A nanobody against a DnaD domain-containing protein

The target is a DnaD domain-containing protein from Bacillaceae, or possibly one domain of it.

Target sequence: MEKLEDYICRLSSKGFRLGEEAIGFIYFGKQLTSAPDWIVNIALENTLKAQKRFDGGFYISLLETLVNGKVSNRKEANQLMKEHGLQVS

Starting nanobody: EVQLVESGGGVVQPGGSLRLSCAASGFAFSRPSVYWYRQAAGIERELIASISGRGNAVYVKSVKGRFTISRDNSENTMYLQMNSLRAEDTGLYYCAKMDLGRSFGRRLRGDEYFYWGQGTLVTVSS

A model of the two together, with the target as the first chain:
Amino acid sequence: MEKLEDYICRLSSKGFRLGEEAIGFIYFGKQLTSAPDWIVNIALENTLKAQKRFDGGFYISLLETLVNGKVSNRKEANQLMKEHGLQVS
Amino acid sequence: EVQLVESGGGVVQPGGSLRLSCAASGFAFSRPSVYWYRQAAGIERELIASISGRGNAVYVKSVKGRFTISRDNSENTMYLQMNSLRAEDTGLYYCAKMDLGRSFGRRLRGDEYFYWGQGTLVTVSS
């Protein structure tokens, strides 16, 4: 599973440069929810896809939704997000 | 109906302390994370602290070590103990709870995913 730090670096290489405040907020959410990196990565990825920018409220709402749904893999996470109206690929 | 009512704001000198309360109703308080935000004049609301249903508390750097968030699930109340207050802590303090019923398919601002209280004013002045 890709570490959160490595995923953030990879986003930068794709043109999603996150500022210090955004990165701090991402880790704030991880700490608050005790989410593993792979769930945080899914929440961040889908926030950027849906909002075309980092939106902290969207991110943390999605992260809490995924953690509360107790998903075990990306397929379950995708299904849960679809149930909440998020378009996933 | 979800309601959040903040109280405990006031005027204090730098270095002083205040304890804010957020009384909650209309939902099962013990499960969701609850949040404290503040808003200085002319600035967007900023998250300062949160506490999960499990009691896990998280703070932003600017308040860590000075503020303590807690919750009393038997009283449906969240608290923010603010110590060593500084002039930059002046602002309107809001409690908030996530609205899980909102669709993520819309492009909503982040604050639209929360229920908000009306705020309580904290003024730190010499």

The site on the target is mostly helical. It offers hydrophobic side chains around Phe25, Phe28 and Leu32 and around Phe58, Ile60 and Leu62, along with polar ones such as Gln31, Asp55, Ser61 and Glu64. Numbering is sequential along each chain and follows no antibody scheme.

All structures and binding changes here are computed predictions, not measurements. Each mutant carries substitutions in the binder and is compared with the baseline, the best design up to that point.

1. Problem: Is the p.Tyr35Arg mutant predicted to lose affinity for the target? Solution: Yes, predicted affinity is lost, and the start remains the baseline. In CDR1, Tyr35 rests against target Leu32 and hydrogen-bonds to target Glu64. Arginine could in principle pair with that glutamate, but the mutant has no reliably modelled position on the target, suggesting that a flexible charge cannot replace the ring.

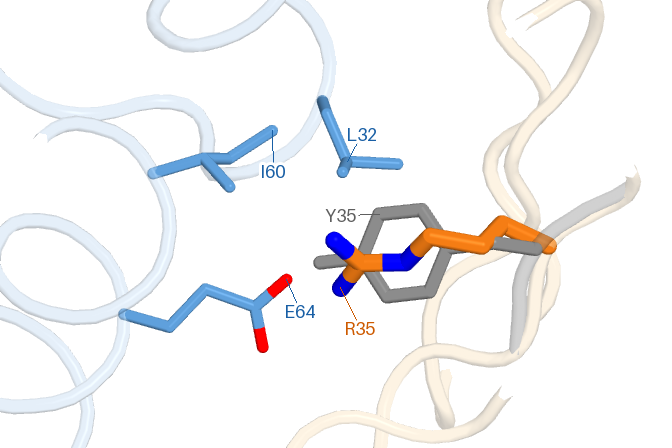
The p.Tyr35Arg mutant laid onto the baseline pose, with the old side chain gray, the new one orange and target Leu32, Ile60 and Glu64 blue. Throughout, dashed lines are the polar contacts of just the one model drawn; only those that persist from model to model count as bonds in the text.

2. Problem: Does p.Gly110Ser leave predicted affinity intact? Solution: Yes, it is about the same, so the baseline stands. The backbone of Gly110 in CDR3 hydrogen-bonds to target Asp55, whereas serine only grazes target Asp55 and Gly57. Binder Tyr113 gains contact with that glycine, which may compensate.

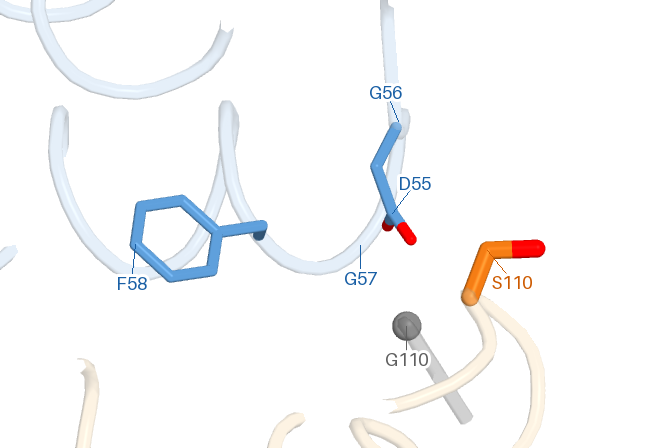
The p.Gly110Ser substitution beside target Asp55, Gly57 and Phe58.

3. Problem: Is binding predicted to be better or worse with p.Tyr113Gly? Solution: Worse, and tyrosine stays. This CDR3 ring lies against target Phe58 and Ser61. Glycine removes the side chain and probably loosens the loop, and no dependable complex emerges.

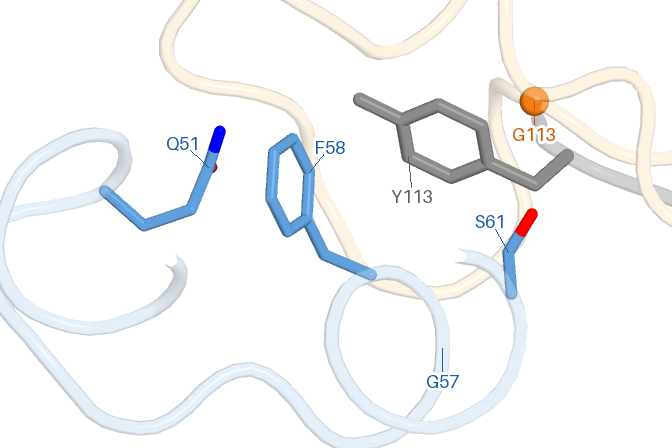
The p.Tyr113Gly substitution beside target Gly57, Phe58 and Ser61.

4. Problem: Does p.Phe29Val + p.Met98Leu reduce modelled binding? Solution: No, it increases it, and both substitutions enter the baseline. Position 29 in CDR1 makes no lasting target contact either way. In CDR3, Leu98 keeps methionine's contacts with target Ser61 and Glu64 and adds Ile60. The branched side chain may fit more snugly, though neither substitution is tested alone.

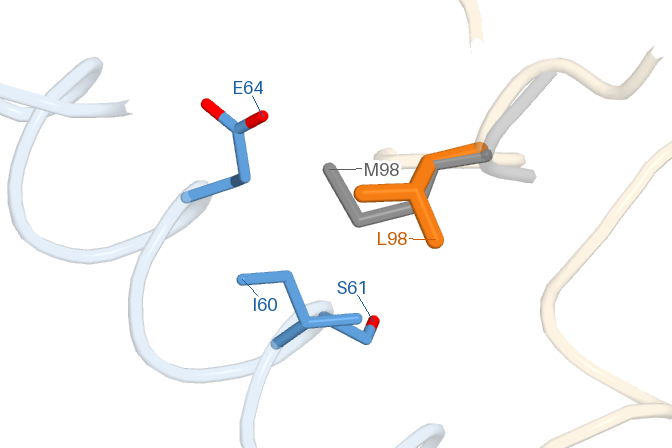
The p.Met98Leu substitution beside target Ile60, Ser61 and Glu64.

5. Problem: Does the p.Ser52Leu + p.Asn56Ser mutant lose affinity? Solution: Yes, the predicted loss is large, and the pair is dropped. In CDR2, Ser52 brushes target Leu32, while Asn56 hydrogen-bonds to the target backbone at Gln31 and Leu32. The mutant cannot be placed with confidence. Leucine may crowd the surface, serine may be too short for those bonds, or both.

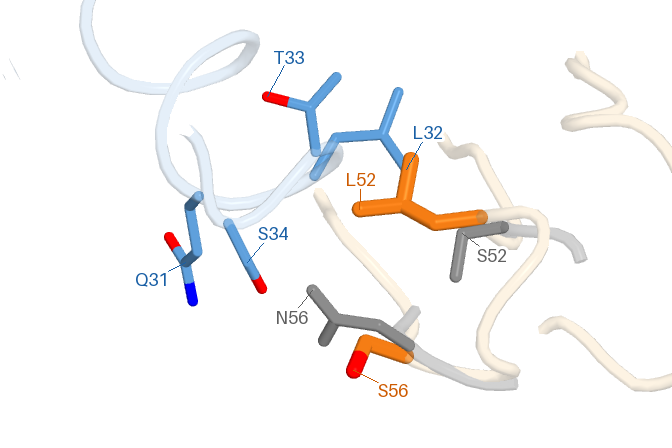
The p.Ser52Leu + p.Asn56Ser mutant laid onto the baseline pose, near target Gln31, Leu32 and Ser34.

6. Problem: Does p.Leu100Phe + p.Phe104Tyr + p.Tyr113Lys leave affinity intact? Solution: No, predicted affinity drops steeply, and none of these CDR3 substitutions is kept. Leu100 touches the target only lightly, but Phe104 nestles among target Phe58, Ser61, Leu62, His84 and Leu86, and Tyr113 shares the first two. A hydroxyl and a charge may be costly in these largely greasy surroundings, but without a trustworthy pose or separate tests the cause stays open.

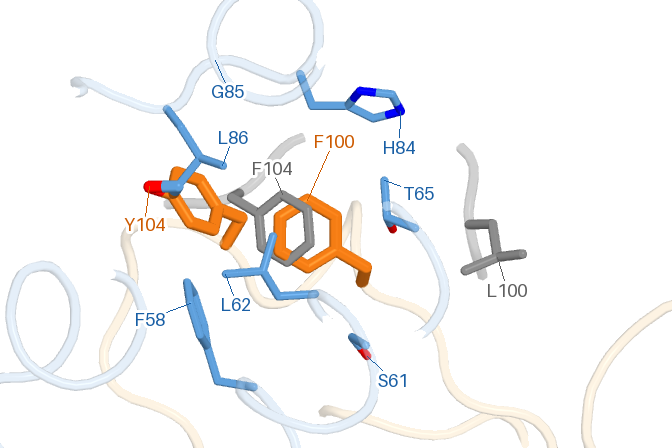
The p.Leu100Phe + p.Phe104Tyr substitutions near target Phe58, Leu62, His84 and Leu86.

7. Problem: Does p.Leu100Phe alone bind better or worse than the baseline? Solution: Worse, by prediction, so it is not adopted here. Leucine skims target Ser61, Glu64, Thr65, Asn68 and His84, while phenylalanine presses on Glu64 and Thr65. Closer contact brings no benefit on this polar stretch, and the contacts do not explain the loss.

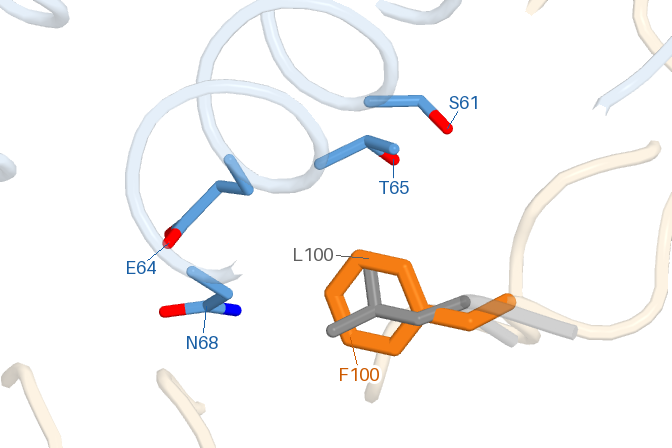
The p.Leu100Phe substitution beside target Ser61, Glu64, Thr65 and Asn68.

8. Problem: Does p.Arg102Ser reduce binding? Solution: No, computed binding increases, and Ser102 joins the baseline. Either residue at this CDR3 position makes only glancing contact with target His84, so the contacts offer no reason for the gain.

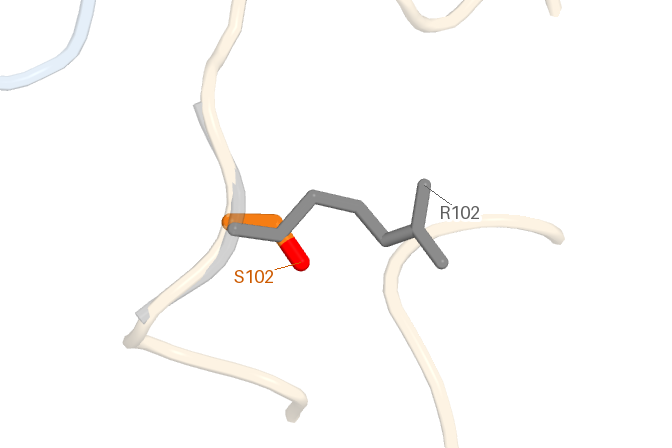
The p.Arg102Ser substitution, with no target residue close enough to draw.

9. Problem: Does the p.Tyr113Leu mutant lose affinity? Solution: No, it gains predicted affinity and becomes the baseline. Leucine covers target Phe58 and Ser61 as tyrosine does, and the backbone of binder Leu108 gains a hydrogen bond to target Gln51. Position 113 appears to need hydrophobic bulk, with a ring optional.

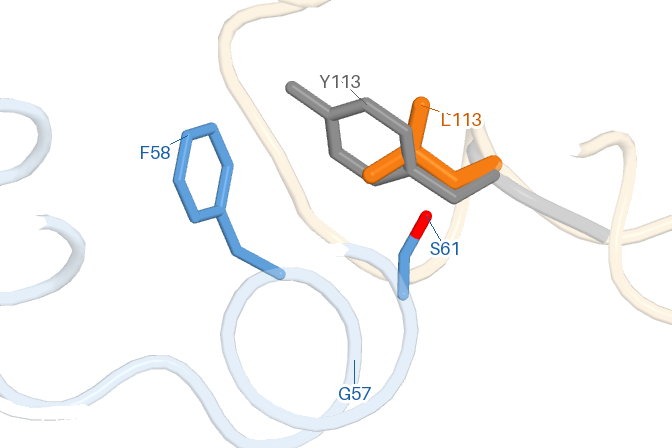
The p.Tyr113Leu substitution beside target Gly57, Phe58 and Ser61.

10. Problem: Does p.Tyr59Thr + p.Arg109Tyr leave affinity intact? Solution: No, modelled affinity falls sharply, and the baseline stands. Before and after, position 59 in CDR2 only grazes target Phe28, and position 109 in CDR3 only skims the area of target Gln51 and Asp55. However, binder Asn56 and Leu108 lose their hydrogen bonds to target Gln31 and Gln51, respectively. The damage may be indirect, through loop shape.

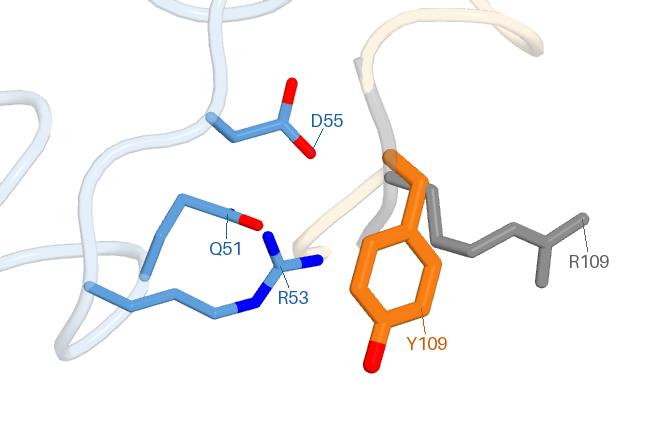
The p.Arg109Tyr substitution beside target Gln51, Arg53 and Asp55.

11. Problem: Is p.Leu113Asn expected to bind better or worse than the baseline? Solution: Far worse, so leucine stays. Asparagine is similar in size but polar, and leucine's packing against target Phe58 and Ser61 dwindles to a faint touch. This supports a need for nonpolar surface here.

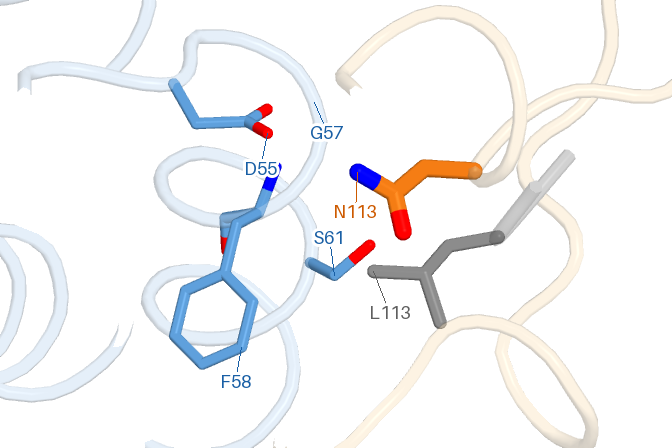
The p.Leu113Asn substitution beside target Gly57, Phe58 and Ser61.

12. Problem: Does p.Gly110Ser + p.Leu113Tyr reduce binding? Solution: Yes, it reduces predicted binding, and the pair is set aside. Ser110 hydrogen-bonds to target Asp55 and the Gly57 backbone, Tyr113 adds contact with that glycine, and binder Gly105 gains a backbone bond to target Gly85. Yet binder Leu108 loses its bond to target Gln51. Undoing mutant 9 may outweigh the added contacts.

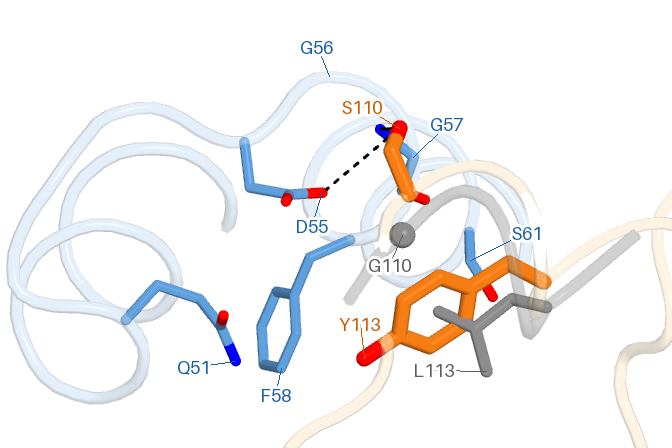
The p.Gly110Ser + p.Leu113Tyr substitutions near target Gln51, Asp55, Gly57 and Phe58.

13. Problem: Does the p.Ala57Ile + p.Leu100Phe mutant lose affinity? Solution: No, it gains computed affinity, and both substitutions are carried forward. Position 57 in CDR2 has no stable target contact in either form, but its neighbour Asn56 now leans on target Leu32 and hydrogen-bonds to Ser34. Position 100 keeps target Glu64 and gives up Ser61, while binder Leu98 loses target Ile60. Since Phe100 alone does worse on an earlier baseline, Ile57 may help by settling CDR2, though it is never isolated.

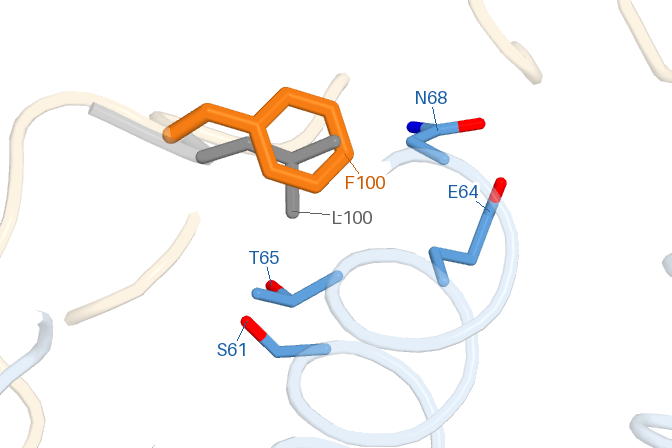
The p.Leu100Phe substitution near target Ser61, Glu64 and Thr65.

14. Problem: Does p.Val58Ala + p.Phe100Asp + p.Arg109Gln leave affinity intact? Solution: No, predicted affinity drops greatly, and the baseline is unchanged. In CDR2, Ala58 still meets target Phe28, Gln31 and Leu32, but with less hydrophobic surface than valine. Asp100 loses contact with target Glu64, perhaps repelled by the like charge. New hydrogen bonds from Gln109 to target Arg53 and from the binder's Ile57 backbone to target Gln31 do not rescue the combination.

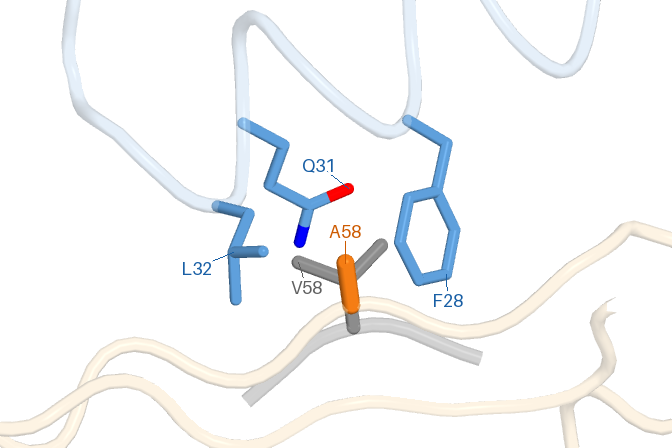
The p.Val58Ala substitution beside target Phe28, Gln31 and Leu32.

15. Problem: Does p.Ser102Arg + p.Arg106Ser + p.Leu113Tyr leave modelled binding better or worse? Solution: Better, and all three enter the baseline. In CDR3, position 102 loses its light touch on target His84, position 106 loses a hydrogen bond to target Gln87, and Tyr113 still covers target Phe58 and Ser61. These contacts do not explain the gain. Two substitutions reverse earlier improvements, which points tentatively to Ser106 or to the combination.

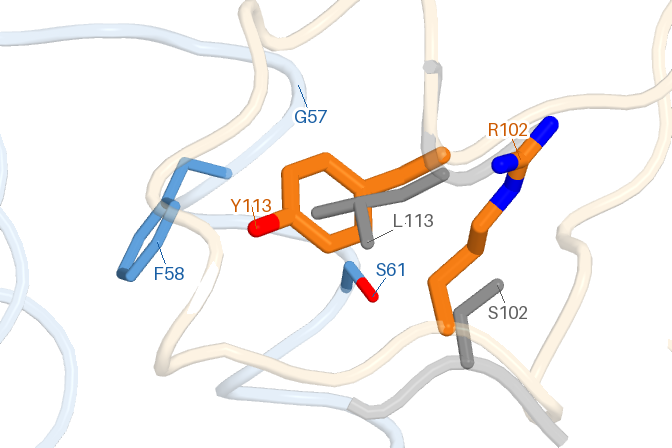
The p.Ser102Arg + p.Leu113Tyr substitutions, with target Gly57, Phe58 and Ser61.

16. Problem: Does p.Tyr35Trp + p.Phe100Asp reduce binding? Solution: Yes, expected binding is reduced, and neither is kept. Tryptophan adds contact with target Phe25 and Phe28 but forfeits tyrosine's hydrogen bond to target Glu64, and Asp100 also leaves that glutamate. Binder Asn56 loses its bond to the target Gln31 backbone. The extra packing apparently cannot cover these losses.

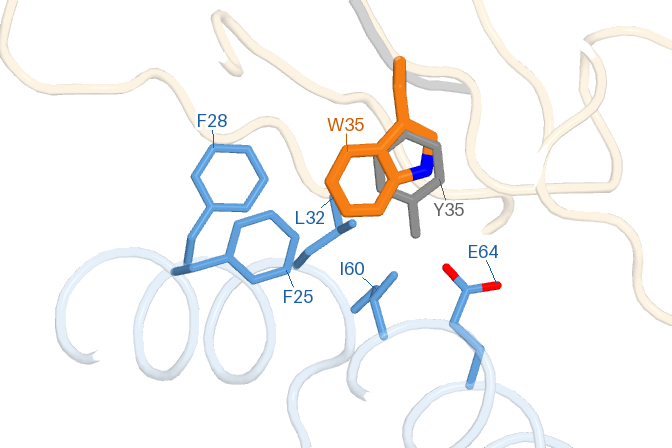
The p.Tyr35Trp substitution beside target Phe25, Phe28, Leu32, Ile60 and Glu64.

17. Problem: Does the p.Tyr113Phe mutant lose affinity? Solution: No, predicted affinity is preserved, and without a gain the baseline keeps tyrosine. Both rings rest on target Phe58 and Ser61, so the hydroxyl seems dispensable.

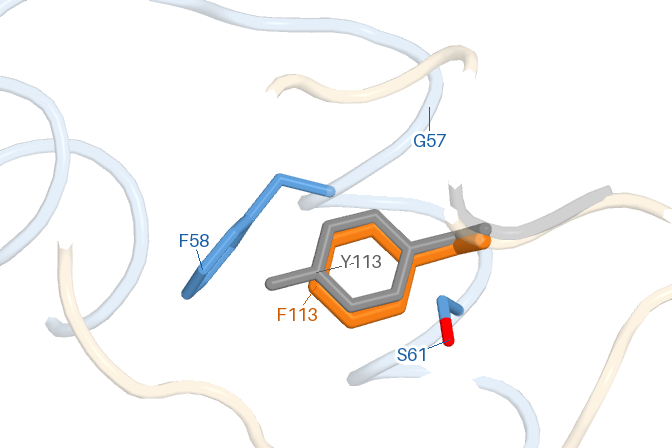
The p.Tyr113Phe substitution beside target Gly57, Phe58 and Ser61.

The best design is mutant 15, which differs from the start by p.Phe29Val + p.Ala57Ile + p.Met98Leu + p.Leu100Phe + p.Arg106Ser. It is predicted to bind far better than the start, with a confidently modelled interface.

Final sequence: EVQLVESGGGVVQPGGSLRLSCAASGFAVSRPSVYWYRQAAGIERELIASISGRGNIVYVKSVKGRFTISRDNSENTMYLQMNSLRAEDTGLYYCAKLDFGRSFGSRLRGDEYFYWGQGTLVTVSS

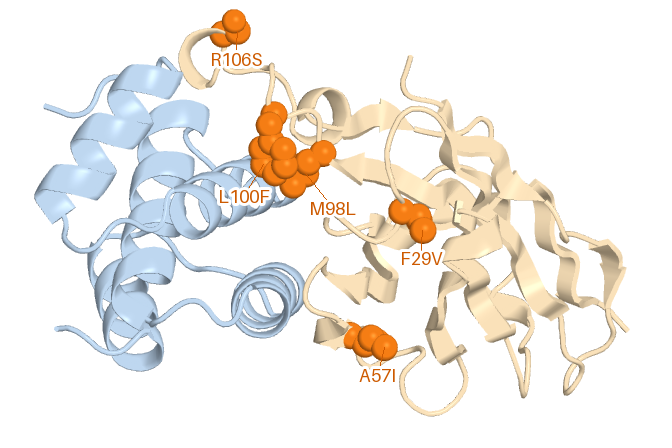
The final complex, with the target pale blue, the binder pale orange and side chains that differ from the start as orange spheres.

What, then, does this target want? Around target Phe25, Phe28 and Leu32, the predictions favor hydrophobic cover from binder Val58 and framework Leu47 and Val60, with a small Ser52 and a hydrogen-bonding Asn56 alongside. Target Glu64 takes hydrogen bonds from binder Ser33 and Tyr35 and packing from Leu98 and Phe100, although Phe100 is favored only in combination. Over target Phe58 and Ser61, the favored designs place binder Phe104 and a sizeable hydrophobic residue at 113: leucine, tyrosine or phenylalanine, depending on context.

The predictions disfavor arginine at binder position 35 and glycine or asparagine at 113. Less certainly, because they appear only in combinations, aspartate at 100, alanine at 58 and leucine at 52 are also worth avoiding. Added contacts alone do not assure stronger predicted binding, and residues that scarcely meet the target can still matter.